# A helical minibinder against hydrogenase maturation protease

The binder covers a surface of the Synechococcaceae hydrogenase maturation protease where two helices form a largely nonpolar patch, bordered by loops that mix charged, polar and hydrophobic side chains. The binder itself has 75 residues and lays two helices across this surface. All structures here are predictions, and every outcome is computed from the modelled interface rather than measured.

Target sequence: MTAVVIGFGNRLRRDDGAGQRLAEWLARRRRPGLVVRACHQLTPELVALLPAASRVLFIDASLALARPQLQPLLATPPSAAEPFSHALTPQQLLALAEQLLGAKPAAWQLLIPAHHLQLGEGLSPATAAACRAAWPLLRHWLKGDA

Starting binder: MSEKEKEKEEELEEIRKAIRDFSTKVVKKLMKYKEIAKKKGISQEEVKKFILEYLKDAEKIIKEFFEAEEKVLRQ

Each candidate makes two edits to the working design, the best binder so far, and is compared with it.

## 1. Lysine 28 to isoleucine, leucine 73 to methionine

Binder Lys28 has no lasting contact with the target, while Leu73 rests against target Leu12. Predicted binding is essentially unchanged, so the starting binder remains the working design. Ile28 also finds no partner, and Met73 keeps the Leu12 contact, apparently an even trade of nonpolar side chains.

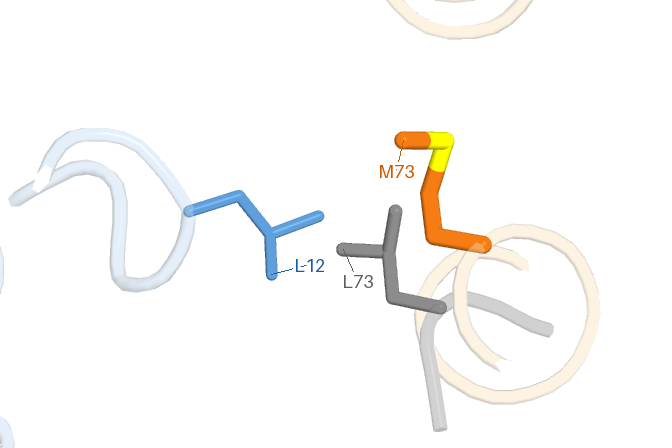
Leucine 73 to methionine by target Leu12, with the old binder laid onto the new pose, the old side chain gray, the new one orange and the target blue. In every panel, a dashed line is a polar contact in that particular model; some don't hold up in repeat predictions, and the text doesn't count them.

## 2. Leucine 55 to phenylalanine, glutamate 59 to phenylalanine

Both binder residues touch target Glu45, and Glu59 also meets target Leu46 and forms a salt bridge with Arg37. Predicted binding is far weaker, and the edits are dropped. Phe55 spreads over target Pro44, Glu45 and Val47, but Phe59 retains only Glu45. Losing the glutamate's fit in this partly charged spot may outweigh the added nonpolar contact.

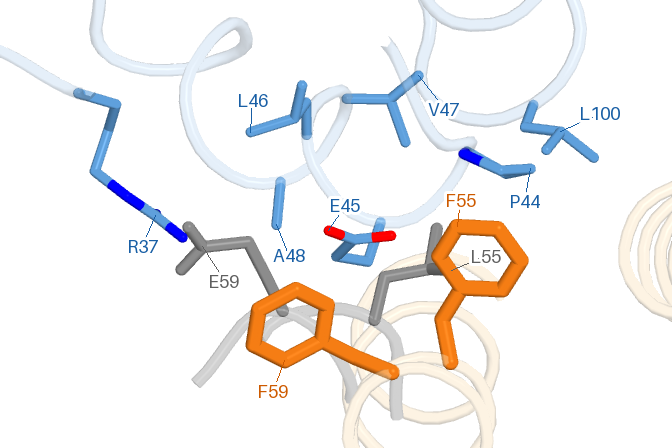
Leucine 55 and glutamate 59, each to phenylalanine, near target Arg37, Pro44, Glu45 and Val47.

## 3. Leucine 55 to histidine, glutamate 70 to arginine

Binder Leu55 lies against target Glu45, and Glu70 pairs with target Arg11. The candidate is discarded, with much weaker predicted binding. His55 hydrogen-bonds to the Glu45 backbone and touches target Ala48, while Arg70 has no stable partner. A polar ring at the nonpolar patch could be costly, as could an arginine near Arg11.

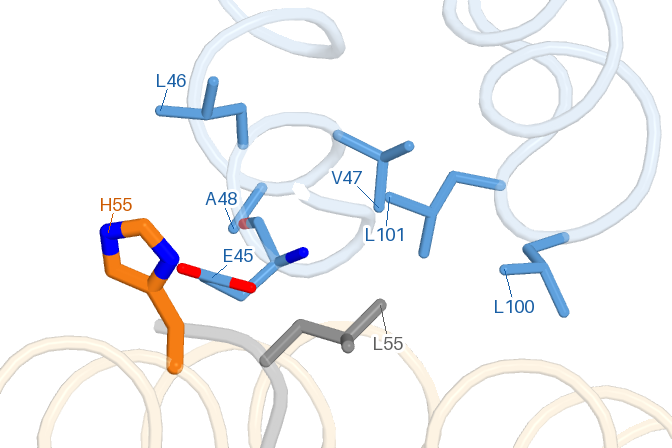
Leucine 55 to histidine among target Glu45, Val47 and Ala48.

## 4. Glutamate 70 to lysine, leucine 73 to alanine

These edits replace the binder's partners for target Arg11 and Leu12. Predicted binding holds level, and the working design stands. Ala73 loses contact, but Lys70 finds a salt bridge with target Glu24 and a hydrogen bond to the backbone of target Ala38. These new links may make up for the lost ones.

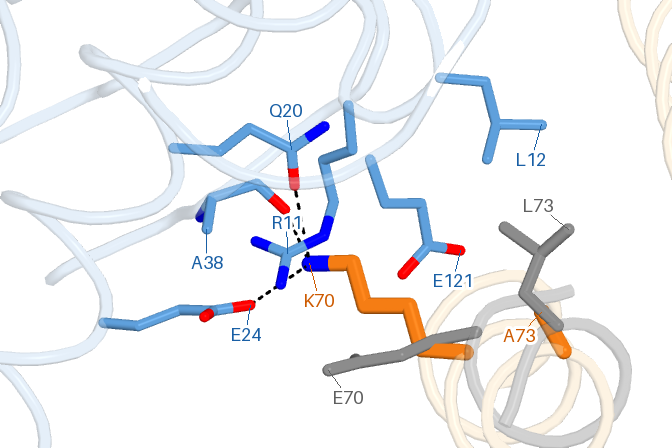
Glutamate 70 to lysine and leucine 73 to alanine, with target Arg11, Leu12, Glu24 and Ala38.

## 5. Glutamate 59 to proline, glutamate 69 to leucine

In the binder's second helix, Glu59 bridges to target Arg37 and Glu69 has no regular target contact. Predicted binding becomes far weaker, and neither edit is kept. Pro59 still touches target Glu45 and Leu46 but loses the bridge, and Leu69 gains nothing. Proline lacks a backbone amide hydrogen, so it probably also disturbs the helix.

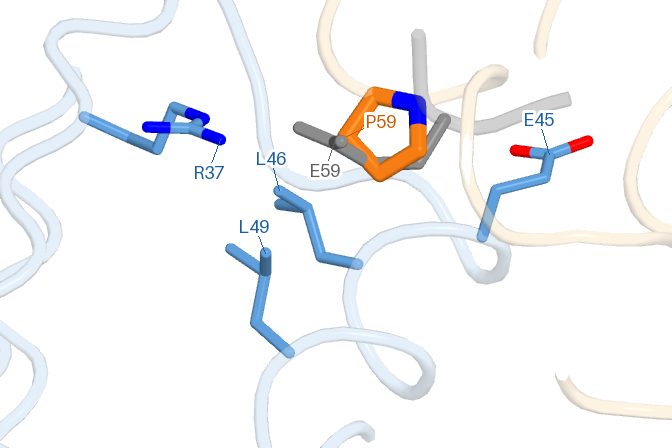
Glutamate 59 to proline beside target Arg37, Glu45 and Leu46.

## 6. Methionine 1 to leucine, valine 27 to alanine

Binder Met1 touches target Leu119, and Val27 sits against target Pro44 and Leu96. There is no appreciable change in predicted binding, and the edits are set aside. Leu1 comes away from the target and Ala27 reaches only Pro44, suggesting that the lost contacts contribute little here.

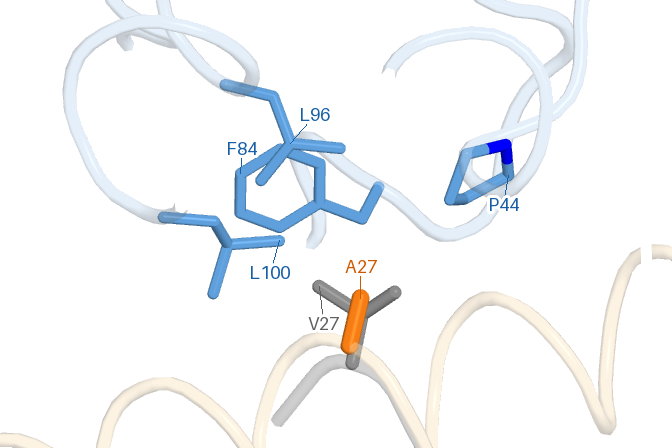
Valine 27 to alanine near target Pro44, Phe84 and Leu96.

## 7. Threonine 24 to methionine, arginine 74 to histidine

Binder Thr24 touches target Phe84 and hydrogen-bonds to its backbone, while Arg74 has no persistent partner. Predicted binding is stronger, and both edits enter the working design. Met24 gives up the hydrogen bond but spans target Pro44 and Phe84, and His74 grazes target Glu121. A longer nonpolar side chain plausibly suits the space between those two rings, although neither edit is tested alone.

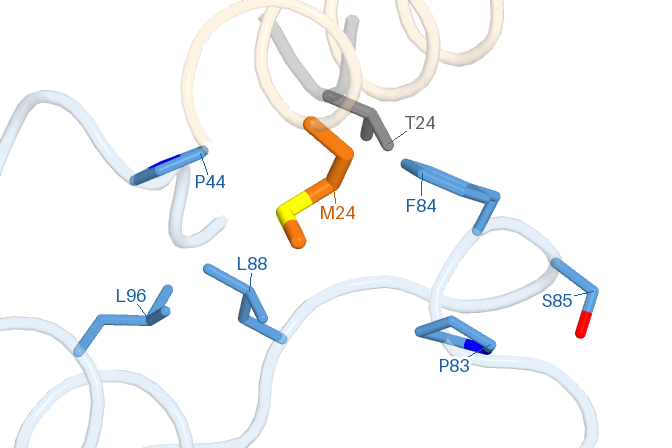
Threonine 24 to methionine among target Pro44, Phe84 and Leu96.

## 8. Glutamate 59 to tyrosine, glutamate 70 to glutamine

The two binder glutamates form salt bridges with target Arg37 and Arg11, respectively, and Glu70 also lies near the like charge of target Glu24. This pair gives weaker predicted binding and is dropped. Tyr59 lies against target Arg37, Glu45 and Leu46, while Gln70 only brushes Arg11. Neutral contacts seem not to replace the two charge pairs.

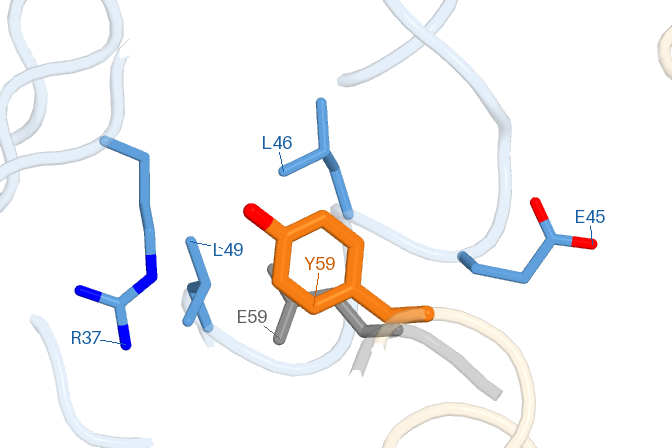
Glutamate 59 to tyrosine with target Arg37, Glu45 and Leu46.

## 9. Leucine 55 to tyrosine, lysine 56 to arginine

Binder Leu55 meets target Glu45, and Lys56 meets target Ala48. With predicted binding about the same, the working design stays. Tyr55 covers target Pro44, Glu45, Val47, Ala48 and Leu100, but Arg56 hardly reaches Ala48 and binder Ile51 loses Leu100. The ring may largely take over surface that its neighbors already cover.

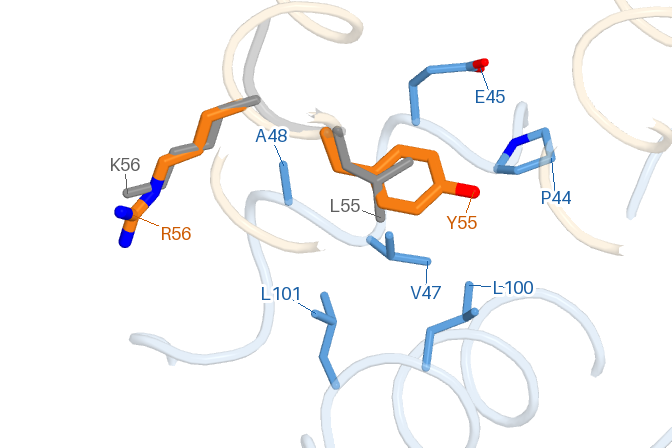
Leucine 55 to tyrosine and lysine 56 to arginine, near target Pro44, Val47, Ala48 and Leu100.

## 10. Serine 23 to threonine, leucine 73 to glutamate

Binder Ser23 touches target Pro44 and hydrogen-bonds to Glu45, while Leu73 now only skims target Leu12 and Glu121. Predicted binding is similar, and the edits are not adopted. Thr23 keeps Pro44 without the hydrogen bond, and Glu73 makes no lasting contact. New contacts elsewhere, including binder Met31 with target Leu96, may offset the losses.

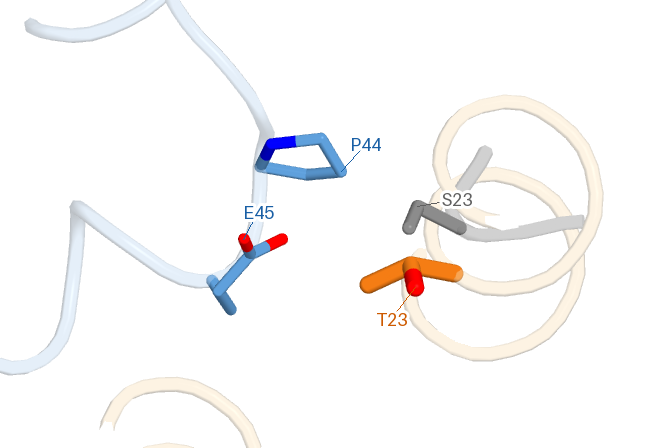
Serine 23 to threonine beside target Pro44 and Glu45.

## 11. Aspartate 21 to asparagine, leucine 52 to valine

Binder Asp21 has no stable partner, whereas Leu52 contacts target Ala48, Pro51 and Leu101. The edits leave predicted binding much as it is and are not carried forward. Asn21 grazes target Phe84, and Val52 holds only Leu101. A smaller nonpolar residue appears sufficient at position 52.

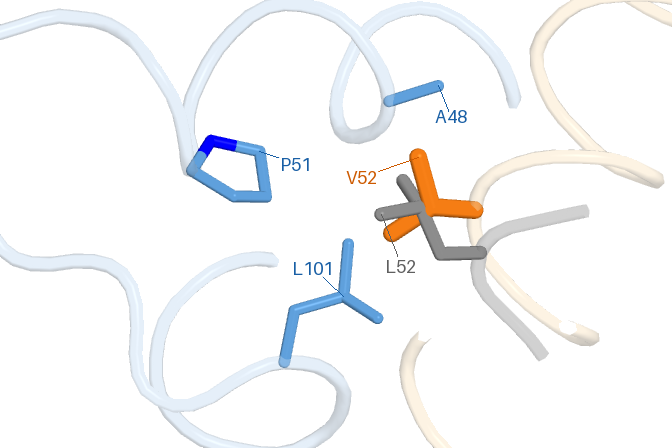
Leucine 52 to valine with target Ala48, Pro51 and Leu101.

## 12. Aspartate 21 to methionine, leucine 55 to phenylalanine

Of these binder residues only Leu55 consistently meets the target, at Glu45. Predicted binding comes out neither stronger nor weaker, so the working design is retained. Met21 reaches target Phe84 and Ser85, and Phe55 adds target Pro44, Val47 and Leu100. Binder Arg16 loses hydrogen bonds to target His40 and Gln41, perhaps cancelling these gains. The tolerance of Phe55 points to position 59 as the likelier problem in candidate 2.

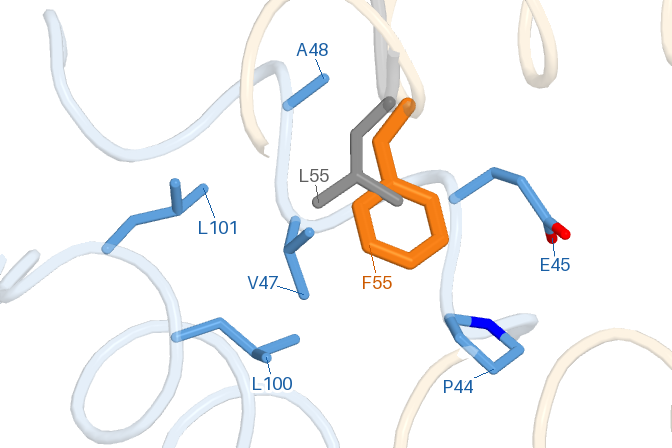
Leucine 55 to phenylalanine among target Pro44, Glu45, Val47 and Leu100.

## 13. Leucine 55 to tyrosine, leucine 73 to methionine

Binder Leu55 rests on target Glu45, and Leu73 lightly touches target Leu12 and Glu121. No real difference in predicted binding follows, and neither edit is kept. Tyr55 again spreads across the helical patch and Met73 settles against Leu12, but binder Met24 loses target Pro44 and binder Ile51 loses target Leu100. Extra bulk at 55 seems to redistribute contact without benefit.

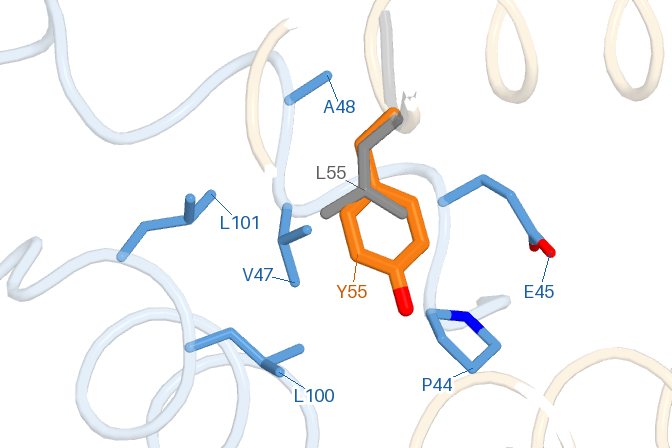
Leucine 55 to tyrosine near target Pro44, Glu45, Ala48 and Leu100.

## 14. Methionine 1 to glutamine, leucine 30 to arginine

Binder Met1 lies against target Leu119, and Leu30 just reaches target Leu100. Predicted binding is much weaker, and the candidate is rejected. Gln1 loses contact, Arg30 still only grazes Leu100, and binder Arg16 leaves target His40. Since candidate 6 tolerates losing the Met1 contact, a charge beside the hydrophobic patch is the more likely cause.

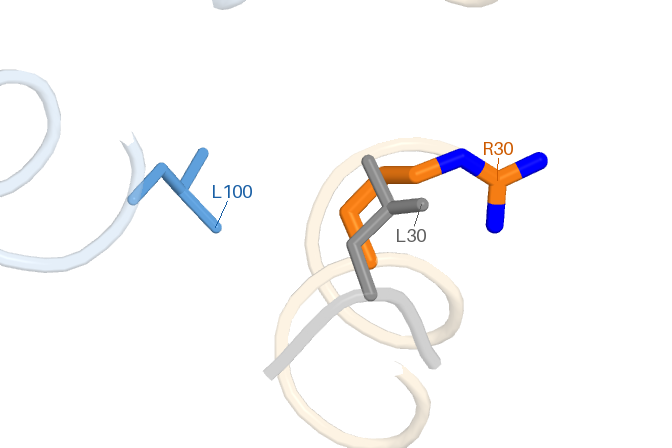
Leucine 30 to arginine beside target Leu100.

## 15. Leucine 52 to aspartate, glutamate 59 to tryptophan

Binder Leu52 touches target Ala48, Pro51 and Leu101, while Glu59 engages target Arg37, Glu45 and Leu46. Far weaker predicted binding rules this pair out. Asp52 has no lasting contact, Trp59 keeps only Glu45, and binder Lys48 and Ile51 both lose Leu101. A carboxylate facing nonpolar surface and a bulky replacement for Glu59 could each contribute.

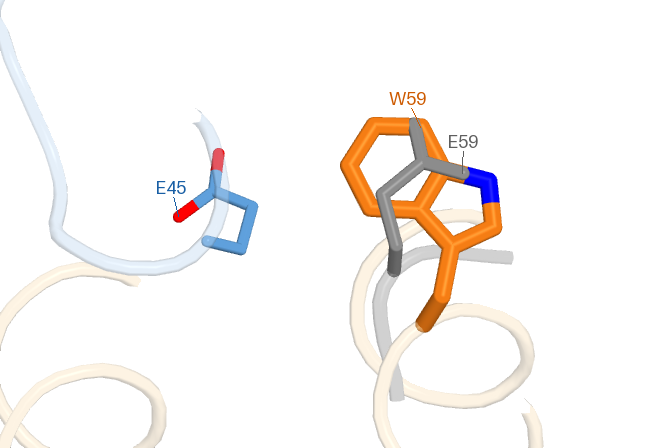
Glutamate 59 to tryptophan by target Glu45, with the old binder laid onto the new pose.

## 16. Methionine 31 to phenylalanine, glutamate 53 to lysine

Binder Met31 sits against target Gln99 and Leu100, and Glu53 has no regular target partner. The result is stronger predicted binding, and this candidate becomes the working design. Phe31 keeps both contacts and adds target Leu96, while Lys53 remains unengaged. The binder shifts, so that its Glu9 pairs with target Arg13 and its Arg16 moves from target His40 to Asn10. The ring probably fits the leucine patch well, though the shift and charge reversal may also matter.

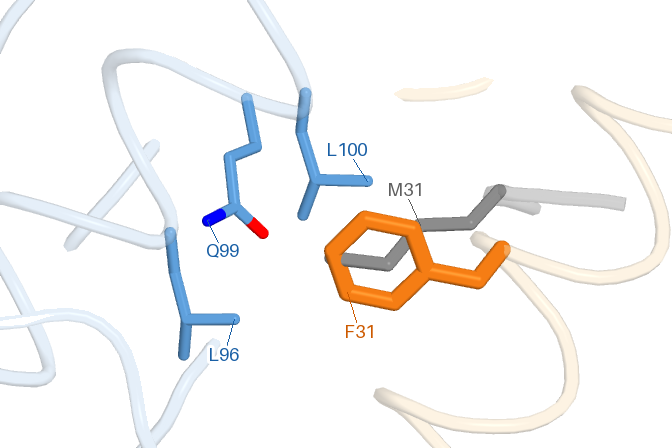
Methionine 31 to phenylalanine with target Leu96, Gln99 and Leu100.

## 17. Glutamate 59 to histidine, leucine 73 to asparagine

In the shifted pose, binder Glu59 touches only target Glu45, and Leu73 meets target Leu12 and Glu121. Predicted binding turns far weaker, and the edits are discarded. His59 keeps Glu45 and hydrogen-bonds to target Arg37, but Asn73 disengages. The binder moves again and loses its salt bridge to target Arg13, which may account for part of the decline.

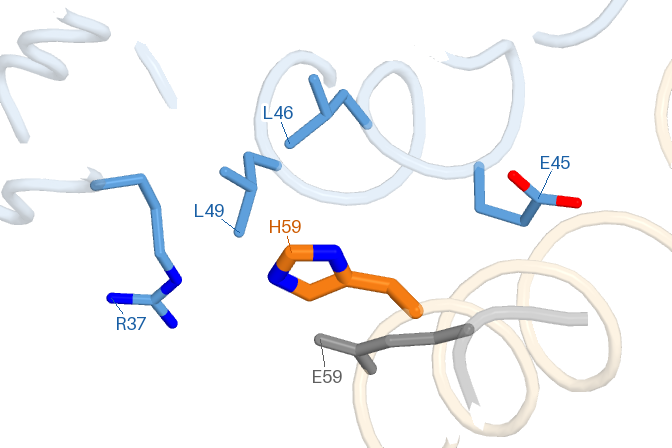
Glutamate 59 to histidine near target Arg37, Glu45 and Leu46.

## 18. Glutamate 13 to leucine, glutamate 59 to tyrosine

Binder Glu13 brushes target Arg13, and Glu59 lies against target Glu45. Predicted binding is weaker, so the working design stands. Leu13 makes no stable contact, and Tyr59 still touches Glu45. Glu59 has no salt bridge to lose in this pose, and the contacts do not clearly explain the result.

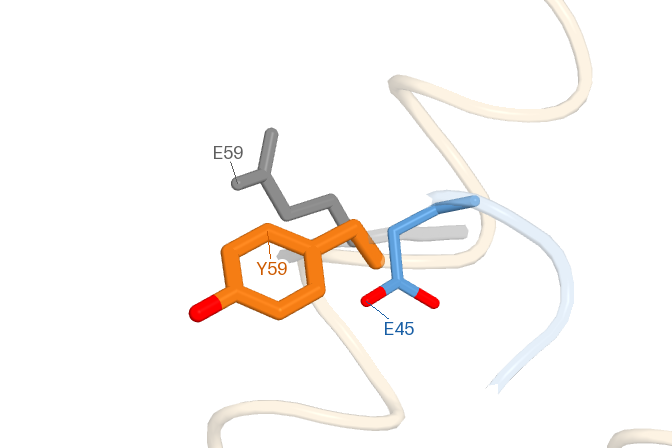
Glutamate 59 to tyrosine beside target Glu45.

## 19. Arginine 20 to asparagine, leucine 73 to phenylalanine

Binder Arg20 hydrogen-bonds to the backbone of target Ser85 and touches His86 and Ala87, while binder Leu73 contacts target Leu12 and Glu121. Predicted binding grows stronger, and both edits are kept. Asn20 retains His86 and hydrogen-bonds to target Gln41, which also gains a bond from binder Arg16. Phe73 covers target Leu12, Leu119, Gly120 and Glu121. The polar network, the ring's wider reach or both may be responsible.

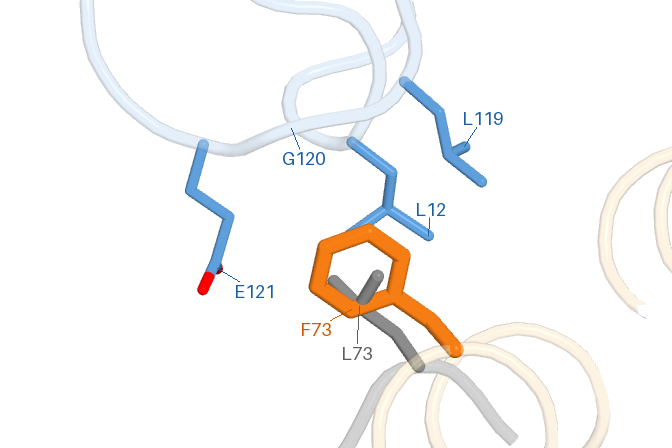
Leucine 73 to phenylalanine among target Leu12, Leu119, Gly120 and Glu121.

## The final design

Candidate 19 is the best overall, with far stronger predicted binding than the starting binder. It carries the edits of candidates 7, 16 and 19, which give it Asn20, Met24, Phe31, Lys53, Phe73 and His74.

Final binder: MSEKEKEKEEELEEIRKAINDFSMKVVKKLFKYKEIAKKKGISQEEVKKFILKYLKDAEKIIKEFFEAEEKVFHQ

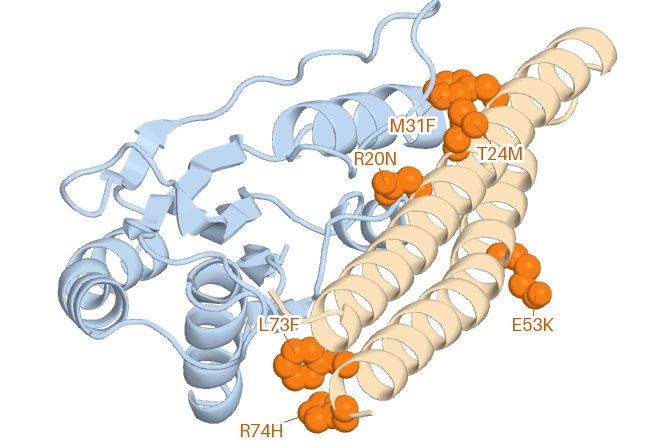
The final complex, with the target pale blue, the binder pale orange and side chains that differ from the start as orange spheres.

## What this target wants from a binder

The predictions favor nonpolar coverage of target Pro44, Phe84, Leu96, Leu100 and Leu101, supplied by binder Met24, Val27, Leu30, Phe31, Ile51 and Leu52. At the loops, they favor a design with an aromatic ring at binder position 73, against target Leu12 and Leu119, and hydrogen-bonding side chains at 16 and 20, facing target Gln41. Asn20, Met24, Phe31 and Phe73 each arrive with another edit, so their individual value is inferred. Binder Glu9 and Glu70 add salt bridges to target Arg13 and Arg11, although the Glu70 bridge appears replaceable.

The predictions also favor keeping glutamate at binder position 59. Every candidate replacing it has weaker computed binding, even when there is no bridge to target Arg37 to lose, though each carries a second edit. With the same caution, they argue against charges at binder positions 30 and 52, histidine at 55 and proline within the helix. Phenylalanine or tyrosine at 55 touches more of the target without a predicted gain, so added contact alone is a poor reason to keep an edit.